Student: The target is a bacterial TfoX N-terminal domain-containing protein: MTSDERYAELVKAYLIQPGVSQEGRGFGASSLRVGGRIFAMLSSSGQFVVKLPGRRVKELIASGDGDRFDPRGGRPLKEWLALRDSSSQDWDALTREALEFVRSNSS

The starting nanobody, numbered sequentially, is: QVQLQESGGGLVEAGGSLRLSCLGSGLLSSYNQAGWFRQAPGKEREFVASIRWITGSTNYADSVKGRFTISRDNAKNTVYLQMSSLKPEDTAVYYCAGRSYSGGAVWGQGTQVTVSS

Modelled complex:
Amino acid sequence: MTSDERYAELVKAYLIQPGVSQEGRGFGASSLRVGGRIFAMLSSSGQFVVKLPGRRVKELIASGDGDRFDPRGGRPLKEWLALRDSSSQDWDALTREALEFVRSNSS
Amino acid sequence: QVQLQESGGGLVEAGGSLRLSCLGSGLLSSYNQAGWFRQAPGKEREFVASIRWITGSTNYADSVKGRFTISRDNAKNTVYLQMSSLKPEDTAVYYCAGRSYSGGAVWGQGTQVTVSS
């Protein structure tokens, strides 16, 4: 199963959740949003990217599961994890963590 | 890899209507979005309309809002662009595009639309 196919399954599963959308203008927005804020996406290189607390990102880096997301090759983002292709992490579990994190910060 | 084939272009008088079709060789429903772009001579290719396959949610360039309608038919693996109230400014080669979830794009070869005054 390709990264695109895996992510498409997440999109189908999460669009039924309250407040979750793929809102965006133009021809390109593929990120999942809750309350207008992104919590998961697929990068241009096909990496699965999720928004997580900085402590959780550090843990996943230390275990060899990912790197900080660096979309422009400049400043890596502290609360964004890009999952390595070699990782055995469950994408659905990470997506649930990300959704909860972003929802809790919207208050 | 999906291949895209546009049809329905042609010559039409100002105020007229045309329907463009875009048939995919593989399932377009595996793509995040499908859309239409256009390019007039000497100009950059510009966005016209898009549709999300899962939700059916649409987006339009300001220049075509209210005149053009994008739709999809999963059973026919086809995306349509219904164009009405056509203006000479709409004259262009119209391209169908598919956008994957990772952002990669596939393009059709284009179909000419010419709107005479």

Tutor: Every structure and binding outcome here is a computed prediction, not a measurement.

Student: The first candidate has Ser50Ala in CDR2 and Arg99Thr in CDR3. Both original residues touch Phe27 in a target loop, and Arg99 also hydrogen-bonds to its backbone. How does binding shift, if at all?

Tutor: Predicted binding shifts downward, with no reliable pose. Threonine probably lacks arginine's reach, though either mutation could be responsible. The starting design remains the current lead.

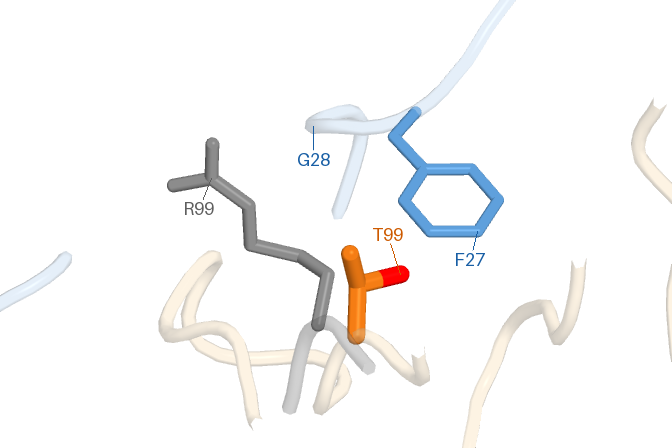
Arg99Thr beside target Phe27 and Gly28, with the old side chain gray, the new one orange and target residues blue. Throughout, dashed lines are the polar contacts of just the one model drawn; the discussion ignores those that don't recur across predictions.

Student: Ala97, in CDR3, also rests against target Phe27. Does Ala97Val gain or lose affinity?

Tutor: Neither; predicted affinity is about the same, so the lead stays. Valine still touches Phe27, but binder Arg99 loses its hydrogen bond there. The extra bulk seems tolerated without being useful.

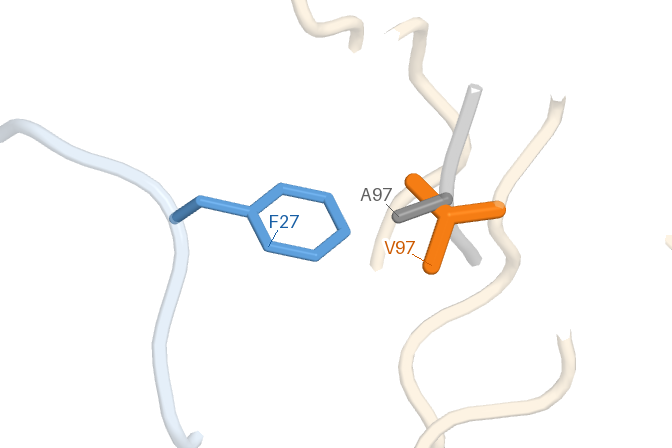
Ala97Val beside target Phe27.

Student: What's the verdict on Arg99Phe with Tyr101Phe? Arg99 holds target Phe27, while Tyr101, in CDR3, touches target Tyr7, Ala8, Val11 and Ser30 and bonds through its backbone to Asp4 and Ser30.

Tutor: Unfavourable, with weaker predicted binding and an uncertain pose. Both side chains lose their hydrogen-bonding groups, and either loss might matter.

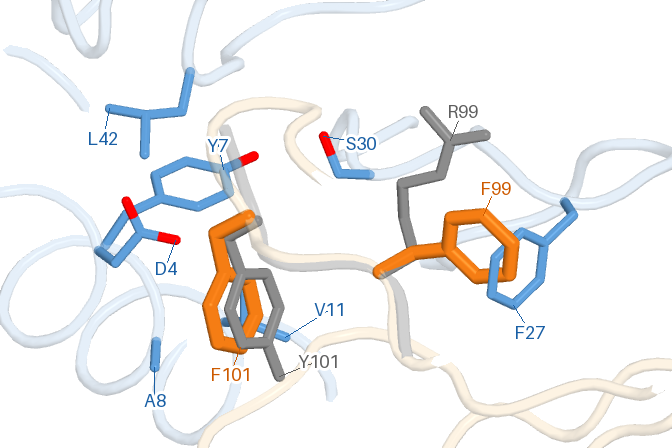
Tyr101Phe and Arg99Phe on the lead's pose, near target Asp4, Tyr7 and Phe27.

Student: Arg52, in CDR2, touches target Gln22 and bonds to Ala29's backbone. Ser102, in CDR3, bonds to target Asp4 through backbone and side chain, and touches Leu42. How does binding shift with Arg52Gly and Ser102Tyr?

Tutor: Downward in the prediction, without a dependable pose. Glycine removes a long hydrogen-bond donor and tyrosine may crowd a small site, but the effects can't be separated.

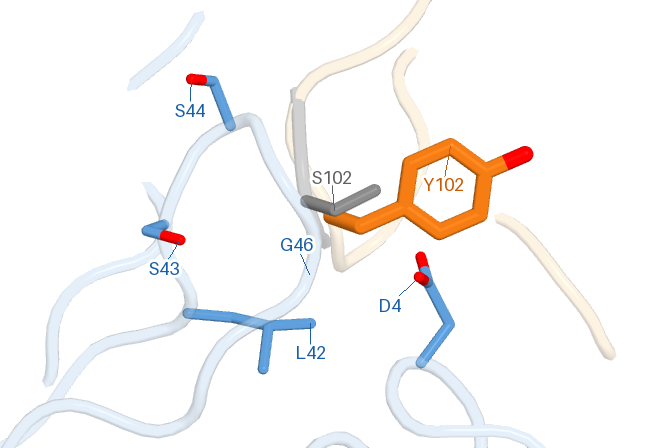
Ser102Tyr on the lead's pose, near target Asp4 and Leu42.

Student: Does Tyr101Leu, replacing the ring against target Tyr7, Ala8 and Val11, gain or lose affinity?

Tutor: It loses predicted affinity and has no clear placement. Leucine is hydrophobic but lacks the flat ring and hydroxyl, so hydrophobicity alone appears insufficient on this target helix.

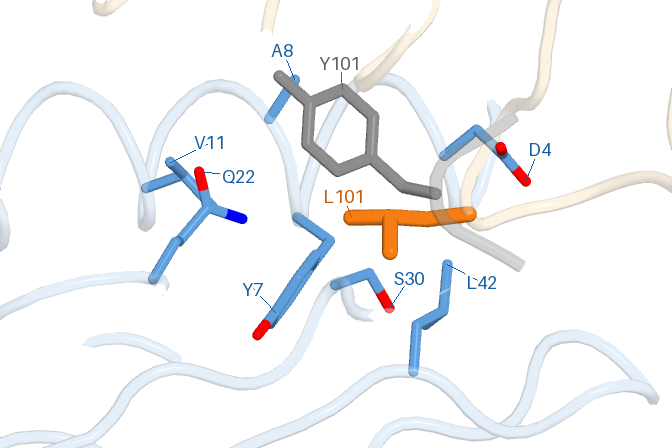
Tyr101Leu on the lead's pose, near target Tyr7, Ala8 and Val11.

Student: Gln33, in CDR1, touches target Phe27 and bonds to the backbone of Gly26 and Gly28. Your verdict on Gln33Leu?

Tutor: Unfavourable: modelled binding weakens and the pose is unresolved. Leucine is similar in size but has no amide, so it probably leaves the loop's backbone without a partner.

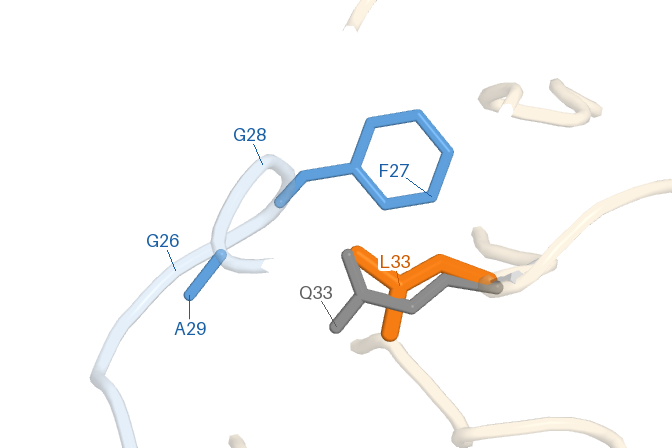
Gln33Leu on the lead's pose, near target Gly26, Phe27 and Gly28.

Student: Gly35, in CDR1, only grazes target Phe27, and Ile54, in CDR2, meets target Val11 and Lys12. Which way does binding move with Gly35Leu and Ile54Ala?

Tutor: It is predicted to fall, with no trustworthy pose. Leucine may crowd Phe27, or alanine may leave too little hydrophobic surface against the helix.

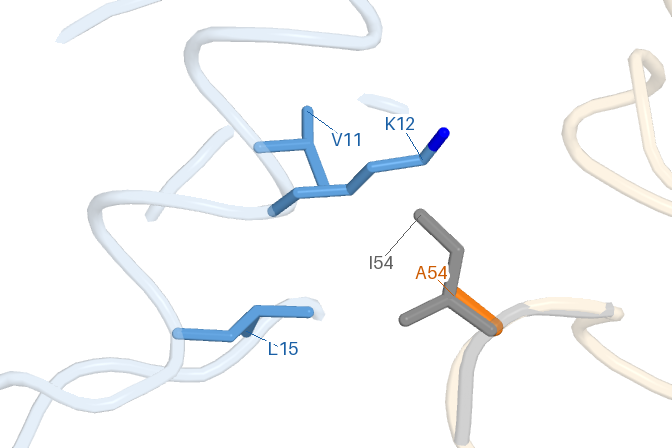
Ile54Ala on the lead's pose, near target Val11, Lys12 and Leu15.

Student: The binder's Ser30, in CDR1, has no lasting target contact, and its Ser100, in CDR3, bonds to target Asp4. Do Ser30Tyr and Ser100Trp together gain or lose affinity?

Tutor: They gain predicted affinity, and this becomes the current lead. Tyr30 lies against target Glu5, Ala8 and Glu9, and Trp100 trades the hydrogen bond for packing on Asp4. Binder Asn32 and Tyr101 lose their contacts with target Ser30. Covering more helix with broad rings plausibly outweighs that, though neither mutation can be credited alone.

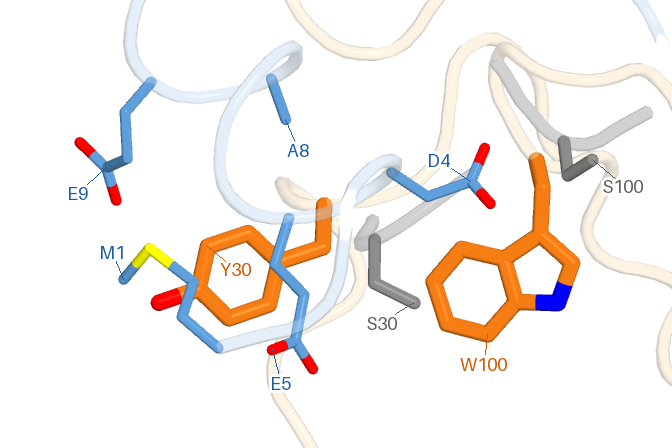
Ser30Tyr and Ser100Trp beside target Asp4, Glu5, Ala8 and Glu9.

Student: Tyr30 now covers target Glu5, Ala8 and Glu9, and Tyr101 covers Tyr7, Ala8 and Val11. What's the verdict on Tyr30Ile with Tyr101Phe?

Tutor: Very unfavourable, with far weaker predicted binding and no settled pose. Losing the ring at 30, the hydroxyl at 101 or both could be the cause.

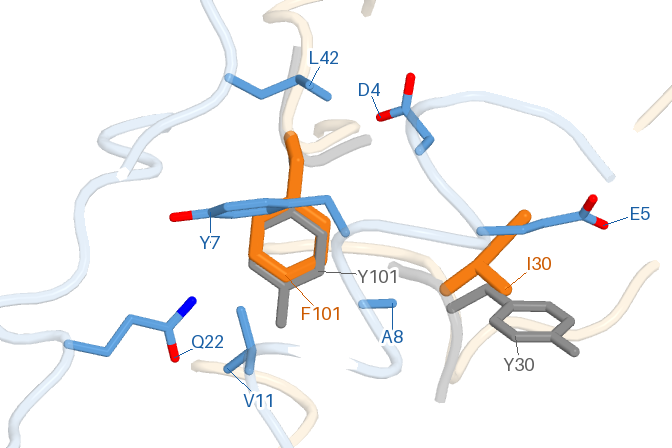
Tyr101Phe and Tyr30Ile beside target Glu5, Tyr7, Ala8 and Val11.

Student: How does binding shift with Ser102Asn, at the serine that bonds to target Asp4 and touches Leu42?

Tutor: Sharply downward in the prediction, and the pose is uncertain. Asparagine is polar too, so serine's small size and the placement of its hydroxyl probably matter. That also fits the earlier loss involving tyrosine here.

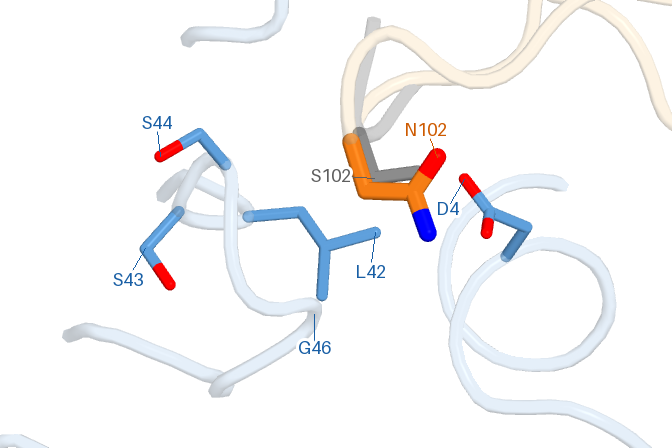
Ser102Asn on the lead's pose, near target Asp4, Leu42 and Ser44.

Student: Trp100 rests on target Asp4, and Tyr101 on Tyr7, Ala8 and Val11. Is affinity gained or lost with Trp100Arg and Tyr101Ser?

Tutor: Much predicted affinity is lost, along with any reliable placement. Arginine could in principle pair with Asp4, but two rings disappear at once, probably stripping away too much packing.

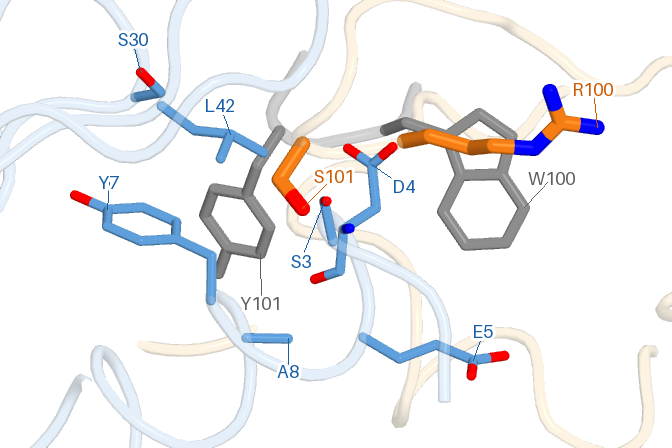
Tyr101Ser and Trp100Arg on the lead's pose, near target Asp4, Tyr7 and Ala8.

Student: And the verdict on Tyr30Ile alone, replacing the ring over target Glu5, Ala8 and Glu9?

Tutor: Unfavourable, with weaker predicted binding. Isoleucine keeps only the Glu5 contact, apparently being too short to span the patch. The drop is smaller than when Tyr101Phe accompanied it, suggesting that the hydroxyl at 101 matters too.

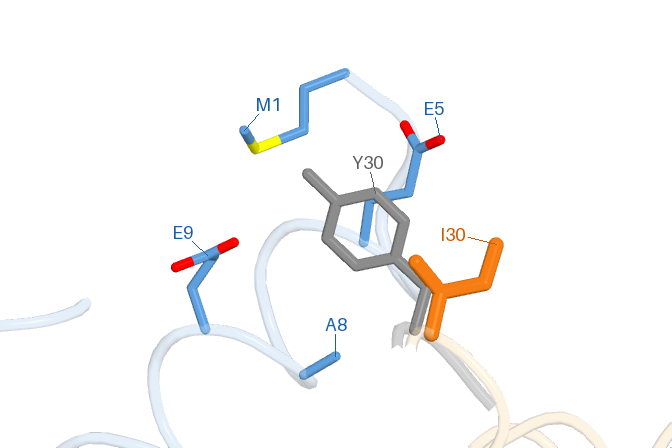
Tyr30Ile beside target Glu5, Ala8 and Glu9.

Student: Tyr101 bonds to target Asp4 through its backbone and meets Tyr7, Ala8 and Val11. How does binding shift with Tyr101Gly?

Tutor: Predicted binding falls steeply, leaving no clear pose. Glycine could still make the backbone bond, but it offers no side chain for packing and may loosen CDR3.

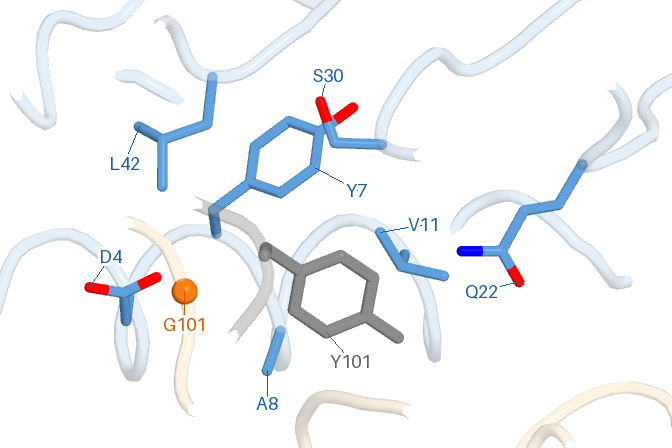
Tyr101Gly on the lead's pose, near target Asp4, Tyr7, Ala8 and Val11.

Student: Back at the ring on target Glu5, Ala8 and Glu9, does Tyr30Leu gain or lose affinity?

Tutor: It loses predicted affinity. Like isoleucine, leucine touches only Glu5. Two differently branched side chains give up the same contacts, which points to tyrosine's reach as the useful feature.

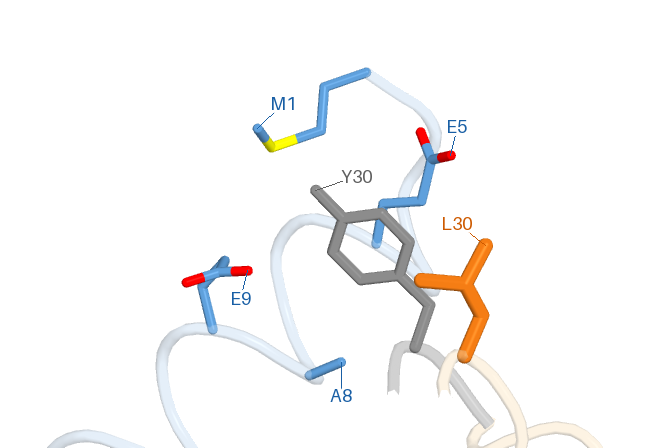
Tyr30Leu beside target Glu5, Ala8 and Glu9.

Student: What's the verdict on Tyr30Asn with Asn32Leu? Tyr30 covers that same helical patch, and Asn32, also in CDR1, bonds to target Gln22.

Tutor: Strongly unfavourable for predicted binding, with an unresolved pose. Asparagine probably covers less of the helix, and leucine may fit poorly by the target loop. Their shares of the loss are unknown.

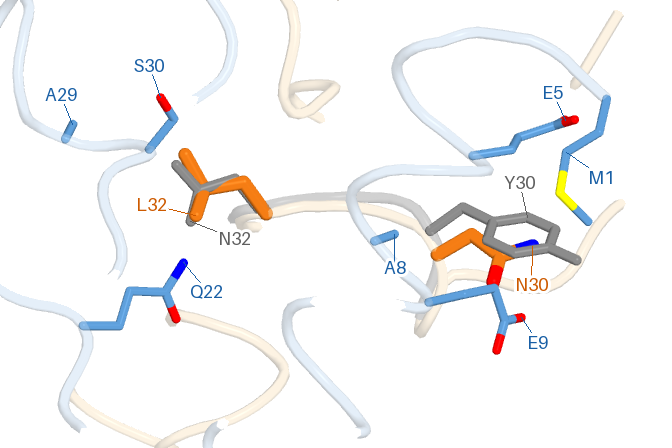
Asn32Leu and Tyr30Asn on the lead's pose, near target Glu5, Glu9 and Gln22.

Student: Thr55, in CDR2, just brushes target Leu15 and Gln22, while Tyr101 sits on Tyr7, Ala8 and Val11. How does binding shift with Thr55Ser and Tyr101Arg?

Tutor: Far downward in the prediction, with no dependable pose. A flexible, charged arginine on a largely hydrophobic patch is the likelier cause, although Thr55Ser isn't tested separately.

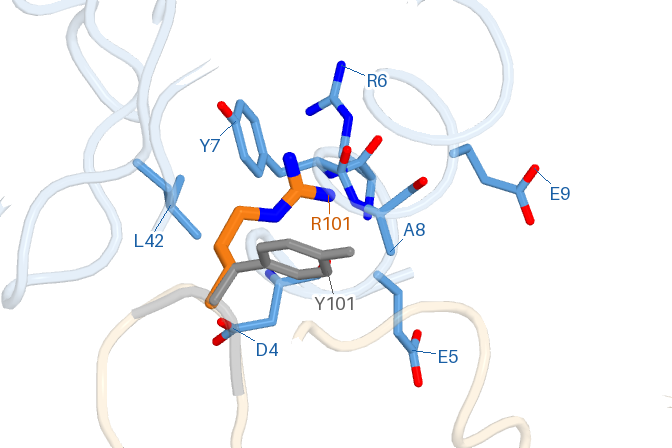
Tyr101Arg on the lead's pose, near target Asp4, Tyr7 and Ala8.

Student: Asn32 hydrogen-bonds to target Gln22. Does Asn32Ala gain or lose affinity?

Tutor: It gains a great deal of predicted affinity and becomes the current lead. Ala32 nestles against target Ala29. Meanwhile binder Arg52 gains a bond to Gln22's backbone, and binder Arg99 reaches Ala29. A smaller side chain probably lets the target loop settle closer, which would also fit the loss involving leucine here. Giving up one hydrogen bond can pay if the neighbours fit better.

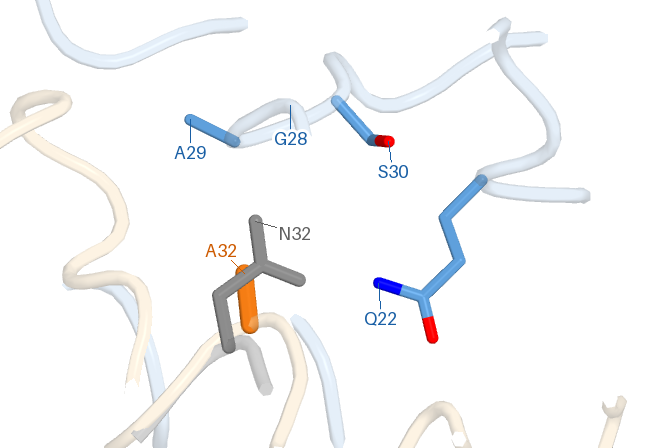
Asn32Ala beside target Gln22, Gly28, Ala29 and Ser30.

Student: Ala34, in CDR1, scarcely meets target Phe27, and Ile54 now touches target Val11, Lys12 and Leu15. Your verdict on Ala34Val with Ile54Tyr?

Tutor: Favourable: predicted binding improves, and both mutations join the current lead. Val34 still only grazes Phe27, while Tyr54 touches Lys12 and Leu15 but not Val11. The ring may suit lysine's long carbon chain, or valine may steady the binder, but the contacts don't explain the gain.

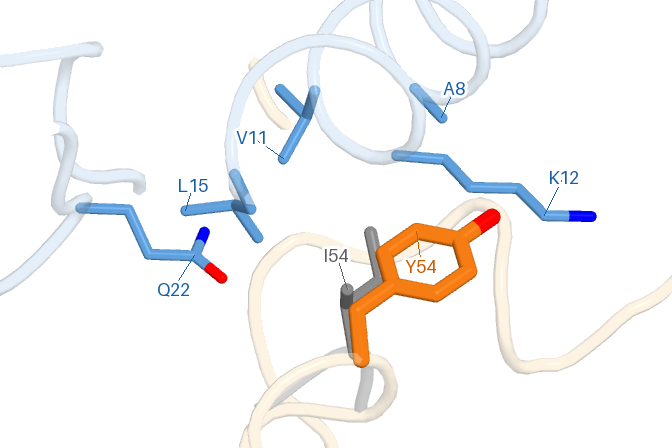
Ile54Tyr beside target Val11, Lys12 and Leu15.

Student: Tyr54 lies on target Lys12 and Leu15. Tyr101 now touches target Tyr7, Ala8, Val11 and Leu42, and bonds to Gln22 as well as Asp4. How does binding shift with Tyr54Ser and Tyr101Phe?

Tutor: Predicted binding drops sharply, and the pose is uncertain. Serine offers little packing surface, and phenylalanine lacks the hydroxyl to bond with Gln22. Both plausibly contribute.

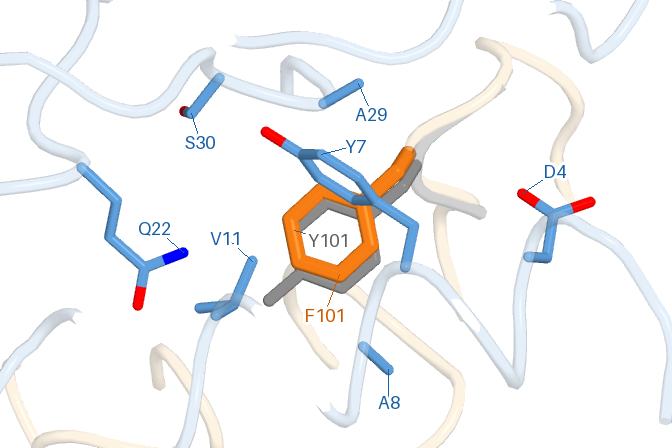
Tyr101Phe on the lead's pose, near target Tyr7, Val11 and Gln22.

Student: Which design comes out best overall?

Tutor: The one carrying Ser30Tyr, Asn32Ala, Ala34Val, Ile54Tyr and Ser100Trp. It is predicted to bind far better than the start, with a confidently modelled interface.

Its sequence is: QVQLQESGGGLVEAGGSLRLSCLGSGLLSYYAQVGWFRQAPGKEREFVASIRWYTGSTNYADSVKGRFTISRDNAKNTVYLQMSSLKPEDTAVYYCAGRWYSGGAVWGQGTQVTVSS

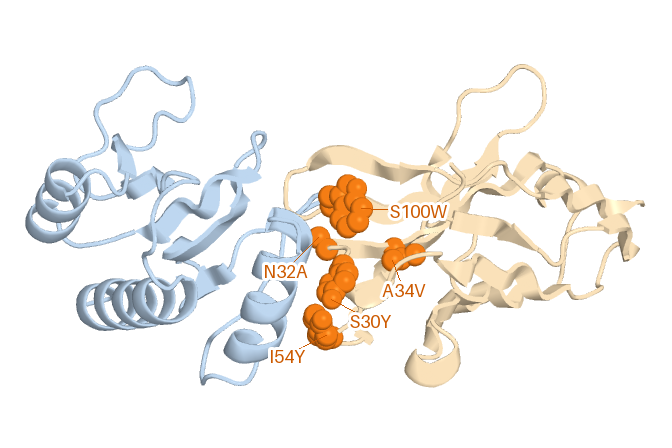
The final complex, with the target pale blue, the binder pale orange and side chains differing from the start as orange spheres.

Student: So what does this target want from a binder?

Tutor: The predictions favour a grip on two surfaces. Along the target helix from Asp4 to Leu15, they favour aromatic side chains. Binder Tyr101 is central, since every candidate replacing it fares worse, and Tyr30 covers more than isoleucine or leucine can. Trp100 and Tyr54 extend that coverage, though each arrived with a second mutation. Position 102 suits a small hydroxyl beside target Asp4.

At the target loop from Gln22 to Ser30, they favour long polar side chains that bond to the backbone: Gln33 most clearly, with Arg52 and Arg99. Binder Phe37, Ser50 and Ala97 help enclose target Phe27, and position 32 does best as a small alanine.

They argue against removing the tyrosines at 30 and 101, enlarging Ser102 or making Gln33 hydrophobic. Shrinking position 54 also looks risky, though that evidence comes only from paired mutations.